Scientist: A lone tyrosine is the only aromatic residue at this site on large ribosomal subunit protein bL21, our target. The binder is a helical minibinder of 87 residues.

Target sequence: MYAVVEIGGHQYRVSEGDVLFVDKQSDEVDQALTFDRVMLINDDGKVTVGKPAVEGATVEATLLDNVKSDKVIVFKKKRRKGYQVKRGHRQPMSQIEINTISVASDSEEQPSSEEE

Starting binder: SFEAEMRANVAEFREQIGDFDAEELKNVLRLLIEMIREFRAEGDREDVMLYKRMMRVSKENLERKGVEGDPEARRILRKVERILAQQ

Predicted complex (target, then binder):
Amino acid sequence: MYAVVEIGGHQYRVSEGDVLFVDKQSDEVDQALTFDRVMLINDDGKVTVGKPAVEGATVEATLLDNVKSDKVIVFKKKRRKGYQVKRGHRQPMSQIEINTISVASDSEEQPSSEEE
Amino acid sequence: SFEAEMRANVAEFREQIGDFDAEELKNVLRLLIEMIREFRAEGDREDVMLYKRMMRVSKENLERKGVEGDPEARRILRKVERILAQQ
């Protein structure tokens, strides 16, 4: 099972337990993150698509680290052989671990009728 | 079987989007265009096959809405036609 989530204008395919880099989040390291822009859920070929997001679907993650990536700088160097040196720019990124993908029909919390 | 499961999944998707309006269908198609591009680059052939079938269903539904007065829908459908024509 995976979900496609929109984070920072980009879309990411995520499964529970995945570790990935996304655009920098404003949260502190070790904080829980909740992403509610779940565009699609694919459960072994059974697809739920949003309008534009799947209602009640969330992805919970943990912020592991905030770093700067050189990936954008490397691509710009390829375009212009000598121009890159003064215009190199590291892209702020957040490393996250995907904990839980939740869907709108949460397993209904049964109020324990025995407690009443 | 894989084909029977895919057929059932596409049928279920067709039901999901049966009441989507033209704006919602355009959003679905934009999403599928991006996903197919990324998943093809990663070699995820089975998902690409599934999403191309879903794209065809979404295209047909958008066309039924009448796109003559919607230049954005026509642009999206041209991209979709190109993607579906690729082997």

How are the mutations judged?

Colleague: Each trial is compared with the template, the best design so far. All structures and binding effects here are computed, and none is measured.

Scientist: What happens with the binder mutations F20→D, in a loop, and L31→W, in helix 2?

Colleague: Predicted affinity falls sharply. In the template, F20 rests against target V49 and K51, and L31 against target M39 and L40. The variant has no reliable placement. Aspartate probably suits that nonpolar contact poorly, and tryptophan may be too bulky.

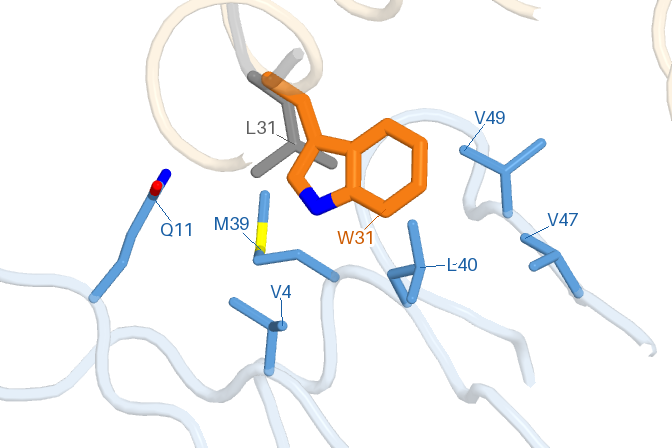
L31→W overlaid on the template's pose near target M39 and L40, with the old side chain gray, the new one orange and target residues blue. Dashes in these pictures mark polar contacts in a single prediction; some don't hold up in repeat predictions, and the text doesn't count them.

Scientist: And F20→Y with L31→G?

Colleague: That pair is predicted to be very damaging, and its binding mode is uncertain. Tyrosine keeps the ring that meets target V49 but adds a hydroxyl. Glycine removes the side chain touching target M39 and L40 and may loosen the helix.

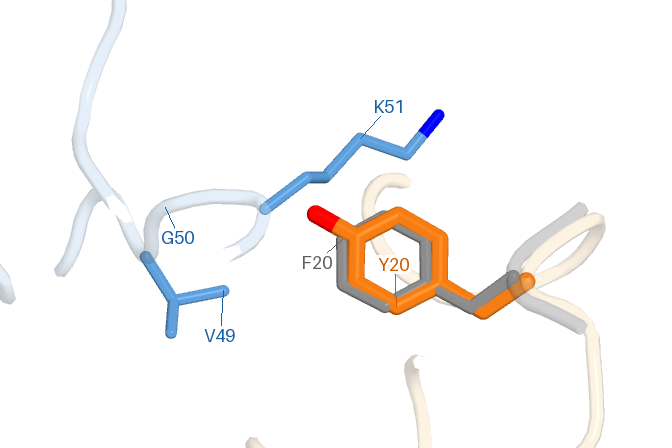
F20→Y overlaid on the template's pose, beside target V49, G50 and K51.

Scientist: Suppose F20→Y comes with L31→K?

Colleague: Again predicted affinity falls steeply, with no dependable pose. Lysine would bring a charge to where leucine meets nonpolar side chains. Both trials contain F20→Y, though, so position 31 cannot take all the blame.

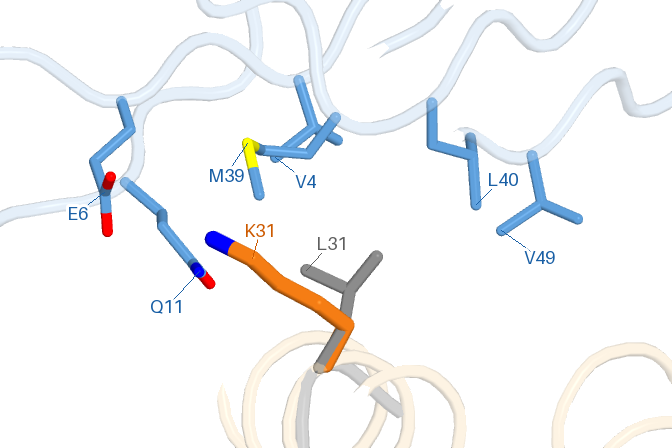
L31→K overlaid on the template's pose, near target V4, M39 and L40.

Scientist: What about E24→Q and L31→Y, both in helix 2?

Colleague: They are predicted to be strongly deleterious. Binder E24 lies against target K51, and glutamine removes its charge, while tyrosine might crowd target M39 and L40. Without a trustworthy pose, both explanations are guesses.

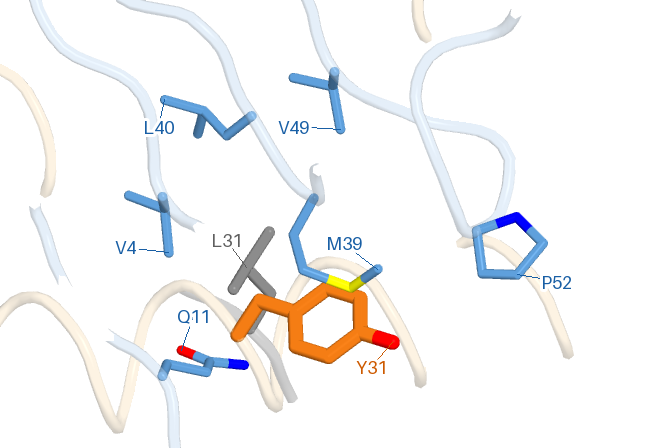
L31→Y among target V4, Q11, M39 and L40.

Scientist: How does Q16→L, in helix 1, fare?

Colleague: This mutation alone is predicted to be severely damaging. Binder Q16 hydrogen-bonds to the backbone of target V47 and V49 and leans on T48. Leucine's side chain cannot make those bonds, and the variant finds no convincing position. The amide probably anchors the helix to this target strand.

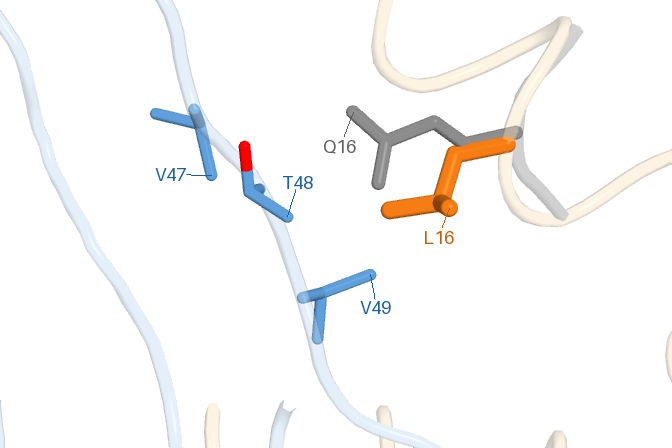
Q16→L overlaid on the template's pose, along target V47, T48 and V49.

Scientist: What of N9→E in helix 1 with F39→A in helix 2?

Colleague: Predicted affinity falls a long way, and the pose is unresolved. Binder N9 hydrogen-bonds to the backbone of target G45, while F39 lies against target Y2 and R13. Glutamate lacks asparagine's hydrogen-bond donor and alanine lacks the ring, so either loss could matter.

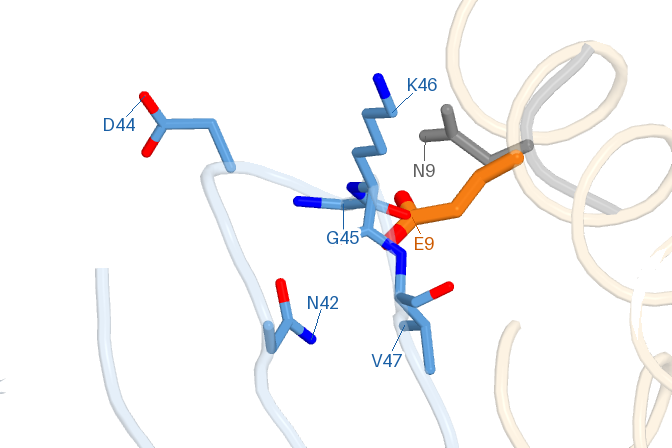
N9→E overlaid on the template's pose, by target D44, G45 and K46.

Scientist: And E12→Q in helix 1 with E24→S?

Colleague: This pair is predicted to be advantageous, and it enters the template. Binder Q12 still touches target K46 but gives up the glutamate's salt bridge, and S24 keeps the contact with target K51. That bridge seems dispensable, but the contacts do not explain the gain.

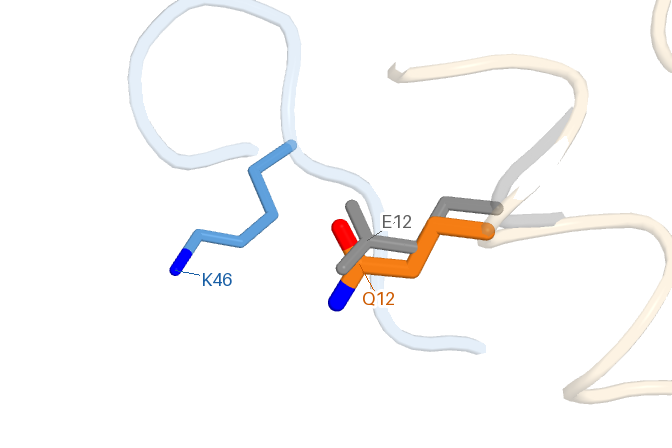
E12→Q beside target K46.

Scientist: What does N9→E do alongside Q16→V?

Colleague: Together they are predicted to be highly deleterious. Both amides that bond to the target backbone, at G45 and at V47 and V49, are gone, and no credible pose remains. This fits the Q16→L result, though the two effects cannot be separated.

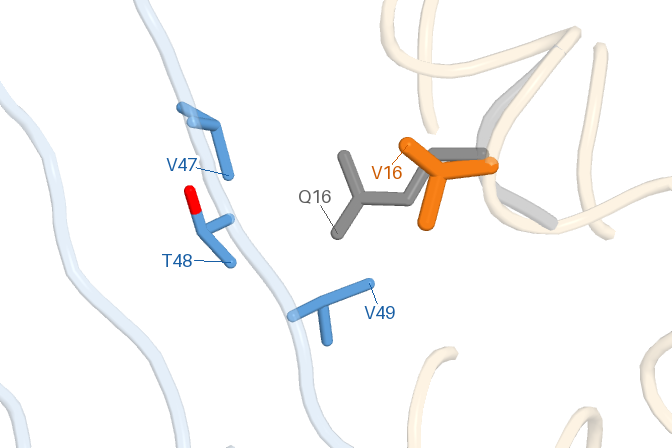
Q16→V overlaid on the template's pose, along target V47, T48 and V49.

Scientist: How about F13→L in helix 1 and L50→N in helix 3?

Colleague: There is a large fall in predicted affinity. Binder F13 covers target V49, and L50 sits against target G45. A smaller side chain at one and a polar one at the other may weaken the packing, but the variant's placement is too uncertain to tell.

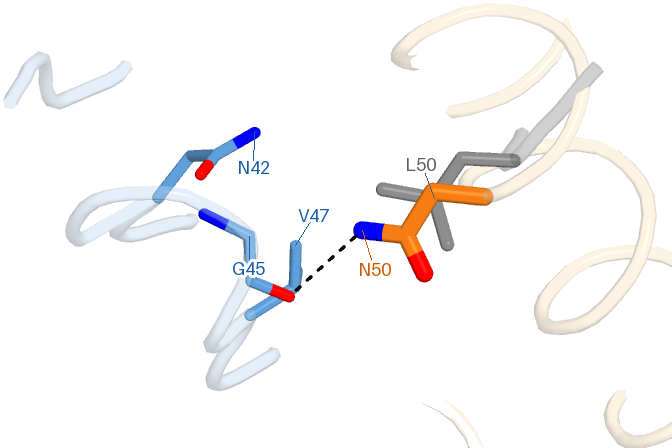
L50→N near target N42, G45 and V47.

Scientist: And M35→I in helix 2 with Y51→N in helix 3?

Colleague: They are predicted to be very damaging, leaving no reliable pose. Binder M35 nestles against target Y2, V4 and L40, while Y51 hydrogen-bonds to target Y2 and N42 and touches V47. Asparagine probably lacks tyrosine's reach, and branched isoleucine may fit less well than flexible methionine.

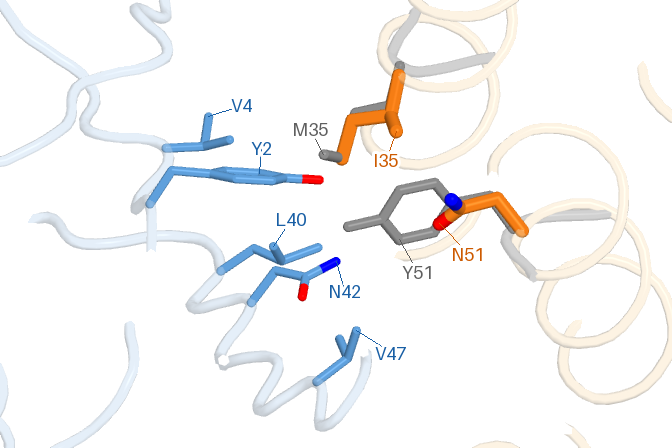
M35→I and Y51→N overlaid on the template's pose, with target Y2, V4, L40, N42 and V47.

Scientist: What follows from L31→V with M35→F?

Colleague: Predicted affinity falls heavily, and the binder cannot be placed with confidence. These positions lie one helical turn apart, and both touch target L40 in the template. Shrinking one and putting a rigid ring at the other may spoil their shared fit.

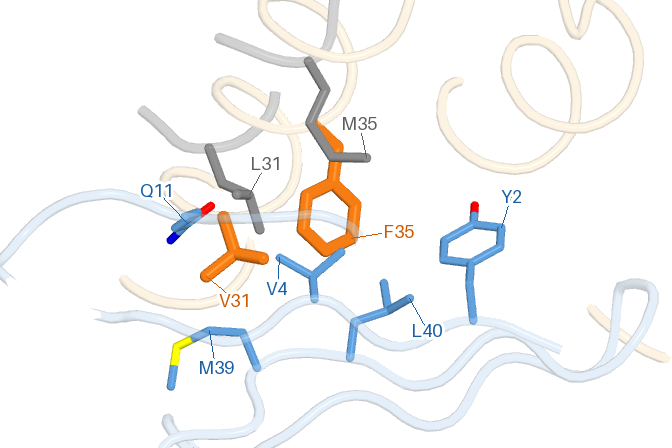
M35→F and L31→V with target Y2, V4, M39 and L40.

Scientist: What about E34→M, in helix 2?

Colleague: It is predicted to be beneficial and joins the template. Binder E34 has no steady target contact, whereas methionine grazes target V4 and Q11. Binder M35 meanwhile loses touch with target L40. Replacing a charge beside a nonpolar patch may help, since such light contacts explain little themselves.

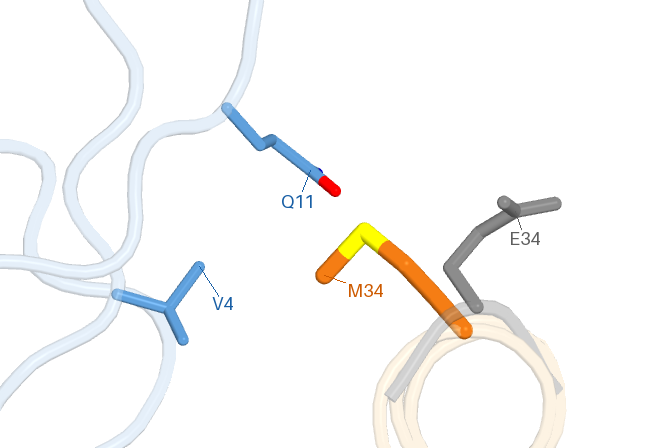
E34→M beside target V4 and Q11.

Scientist: And E38→R with F39→R, in the same helix?

Colleague: The pair is predicted to be neutral, so the template stays. Position 38 trades a salt bridge with target R13 for a hydrogen bond to the backbone of target Q11. Binder R39 loses target Y2 and lies against R13, despite their like charges. Elsewhere, binder N27 and M34 settle against target P52 and Q11 respectively, and binder D47 hydrogen-bonds to target Y2, perhaps offsetting the losses.

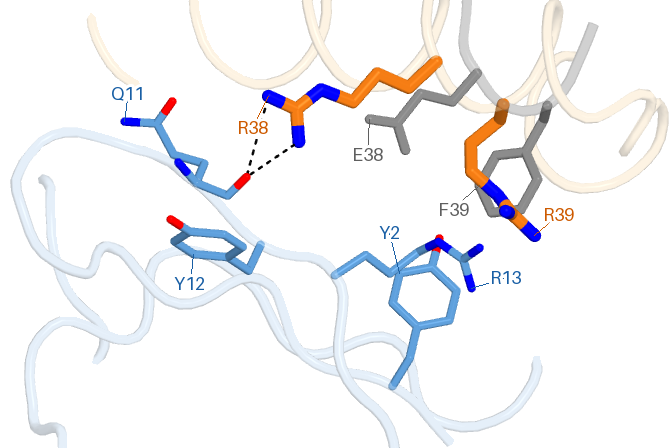
F39→R and E38→R with target Y2, Q11 and R13.

Scientist: How do L31→Q and F39→L fare?

Colleague: They are predicted to be tolerated, with about the same affinity, and are not carried forward. Position 31 exchanges contact with target M39 for L40 and hydrogen-bonds to target Q11, so a polar residue seems acceptable there given a partner. Binder L39 only brushes target Y2 and R13. The contacts from binder N27 and D47 appear again and may compensate.

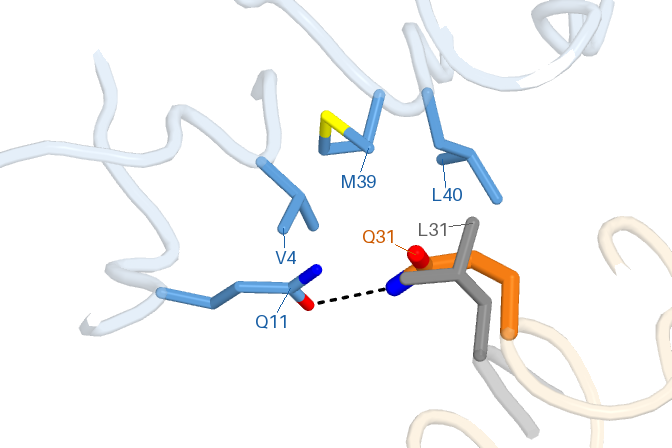
L31→Q among target V4, Q11, M39 and L40.

Scientist: What if N9→E is paired with S24→E?

Colleague: That is predicted to be strongly deleterious. Binder E9 touches target G45 and K46 but loses the backbone hydrogen bond. Binder Q16 also loses contact with target T48, and L50 with target G45. Position 24 returns to its starting residue and still meets target K51, so N9→E is the likelier cause.

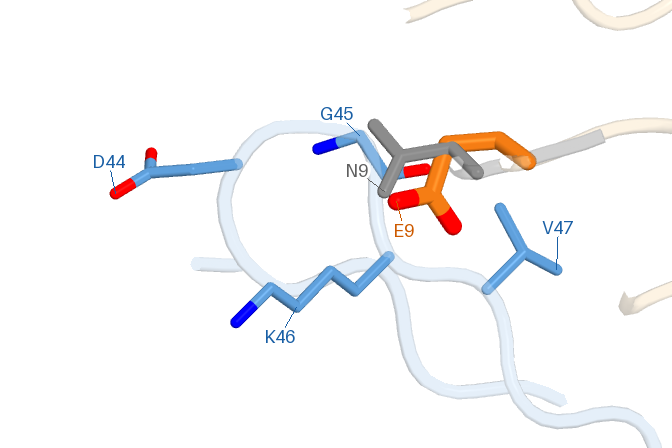
N9→E by target D44, G45, K46 and V47.

Scientist: And L31→V with L50→F?

Colleague: Predicted affinity rises, and both enter the template. Binder V31 meets target V4, M39 and L40, where leucine reaches only M39, and position 50 shifts from target G45 to V47. Binder N27, M34 and M35 gain packing against target P52, Q11 and L40 respectively, while Q12 leaves target K46. The nonpolar surfaces probably fit better, though neither mutation is isolated. The earlier loss with L31→V may therefore reflect M35→F or the different template.

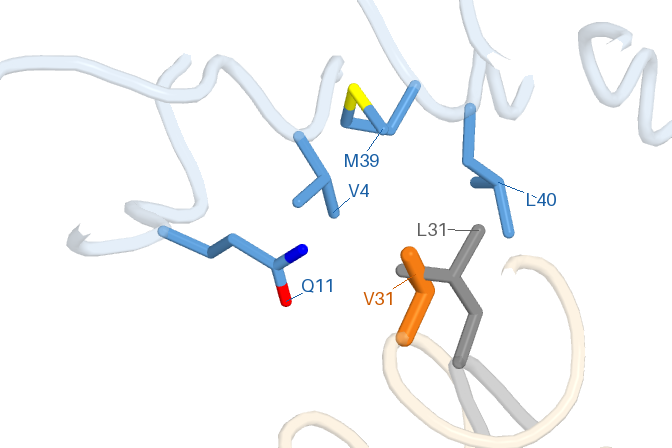
L31→V among target V4, Q11, M39 and L40.

Scientist: Which design is best overall?

Colleague: The one carrying E12→Q, E24→S, L31→V, E34→M and L50→F. It is predicted to bind far better than the start, with a confidently modelled interface.

Final binder: SFEAEMRANVAQFREQIGDFDAESLKNVLRVLIMMIREFRAEGDREDVMFYKRMMRVSKENLERKGVEGDPEARRILRKVERILAQQ

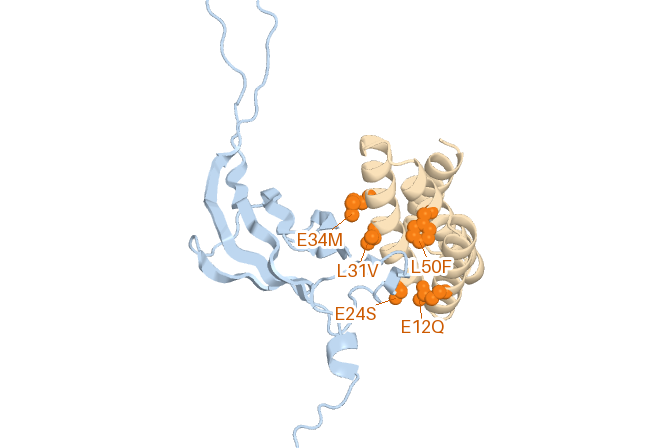
The final complex, with the target pale blue, the binder pale orange and side chains that differ from the start as orange spheres.

Scientist: So what does this target want from a binder?

Colleague: The predictions favor amides that hydrogen-bond to its backbone: most clearly binder Q16 at target V47 and V49, and probably N9 at target G45. They also favor nonpolar cover, with binder F13, F20 and F50 over target V47 and V49, and V31, M34 and M35 over the patch of target V4, M39 and L40. Binder Y51 adds hydrogen bonds to target Y2 and N42.

Salt bridges from binder positions 12 and 38 look negotiable, as does the ring at 39. The predictions argue against nonpolar residues at 16, glutamate at 9, and large rings, glycine or lysine at 31. The replacements tried at 13, 20, 35 and 51 also fare poorly, as does asparagine at 50. Apart from Q16→L, these warnings all rest on paired mutations.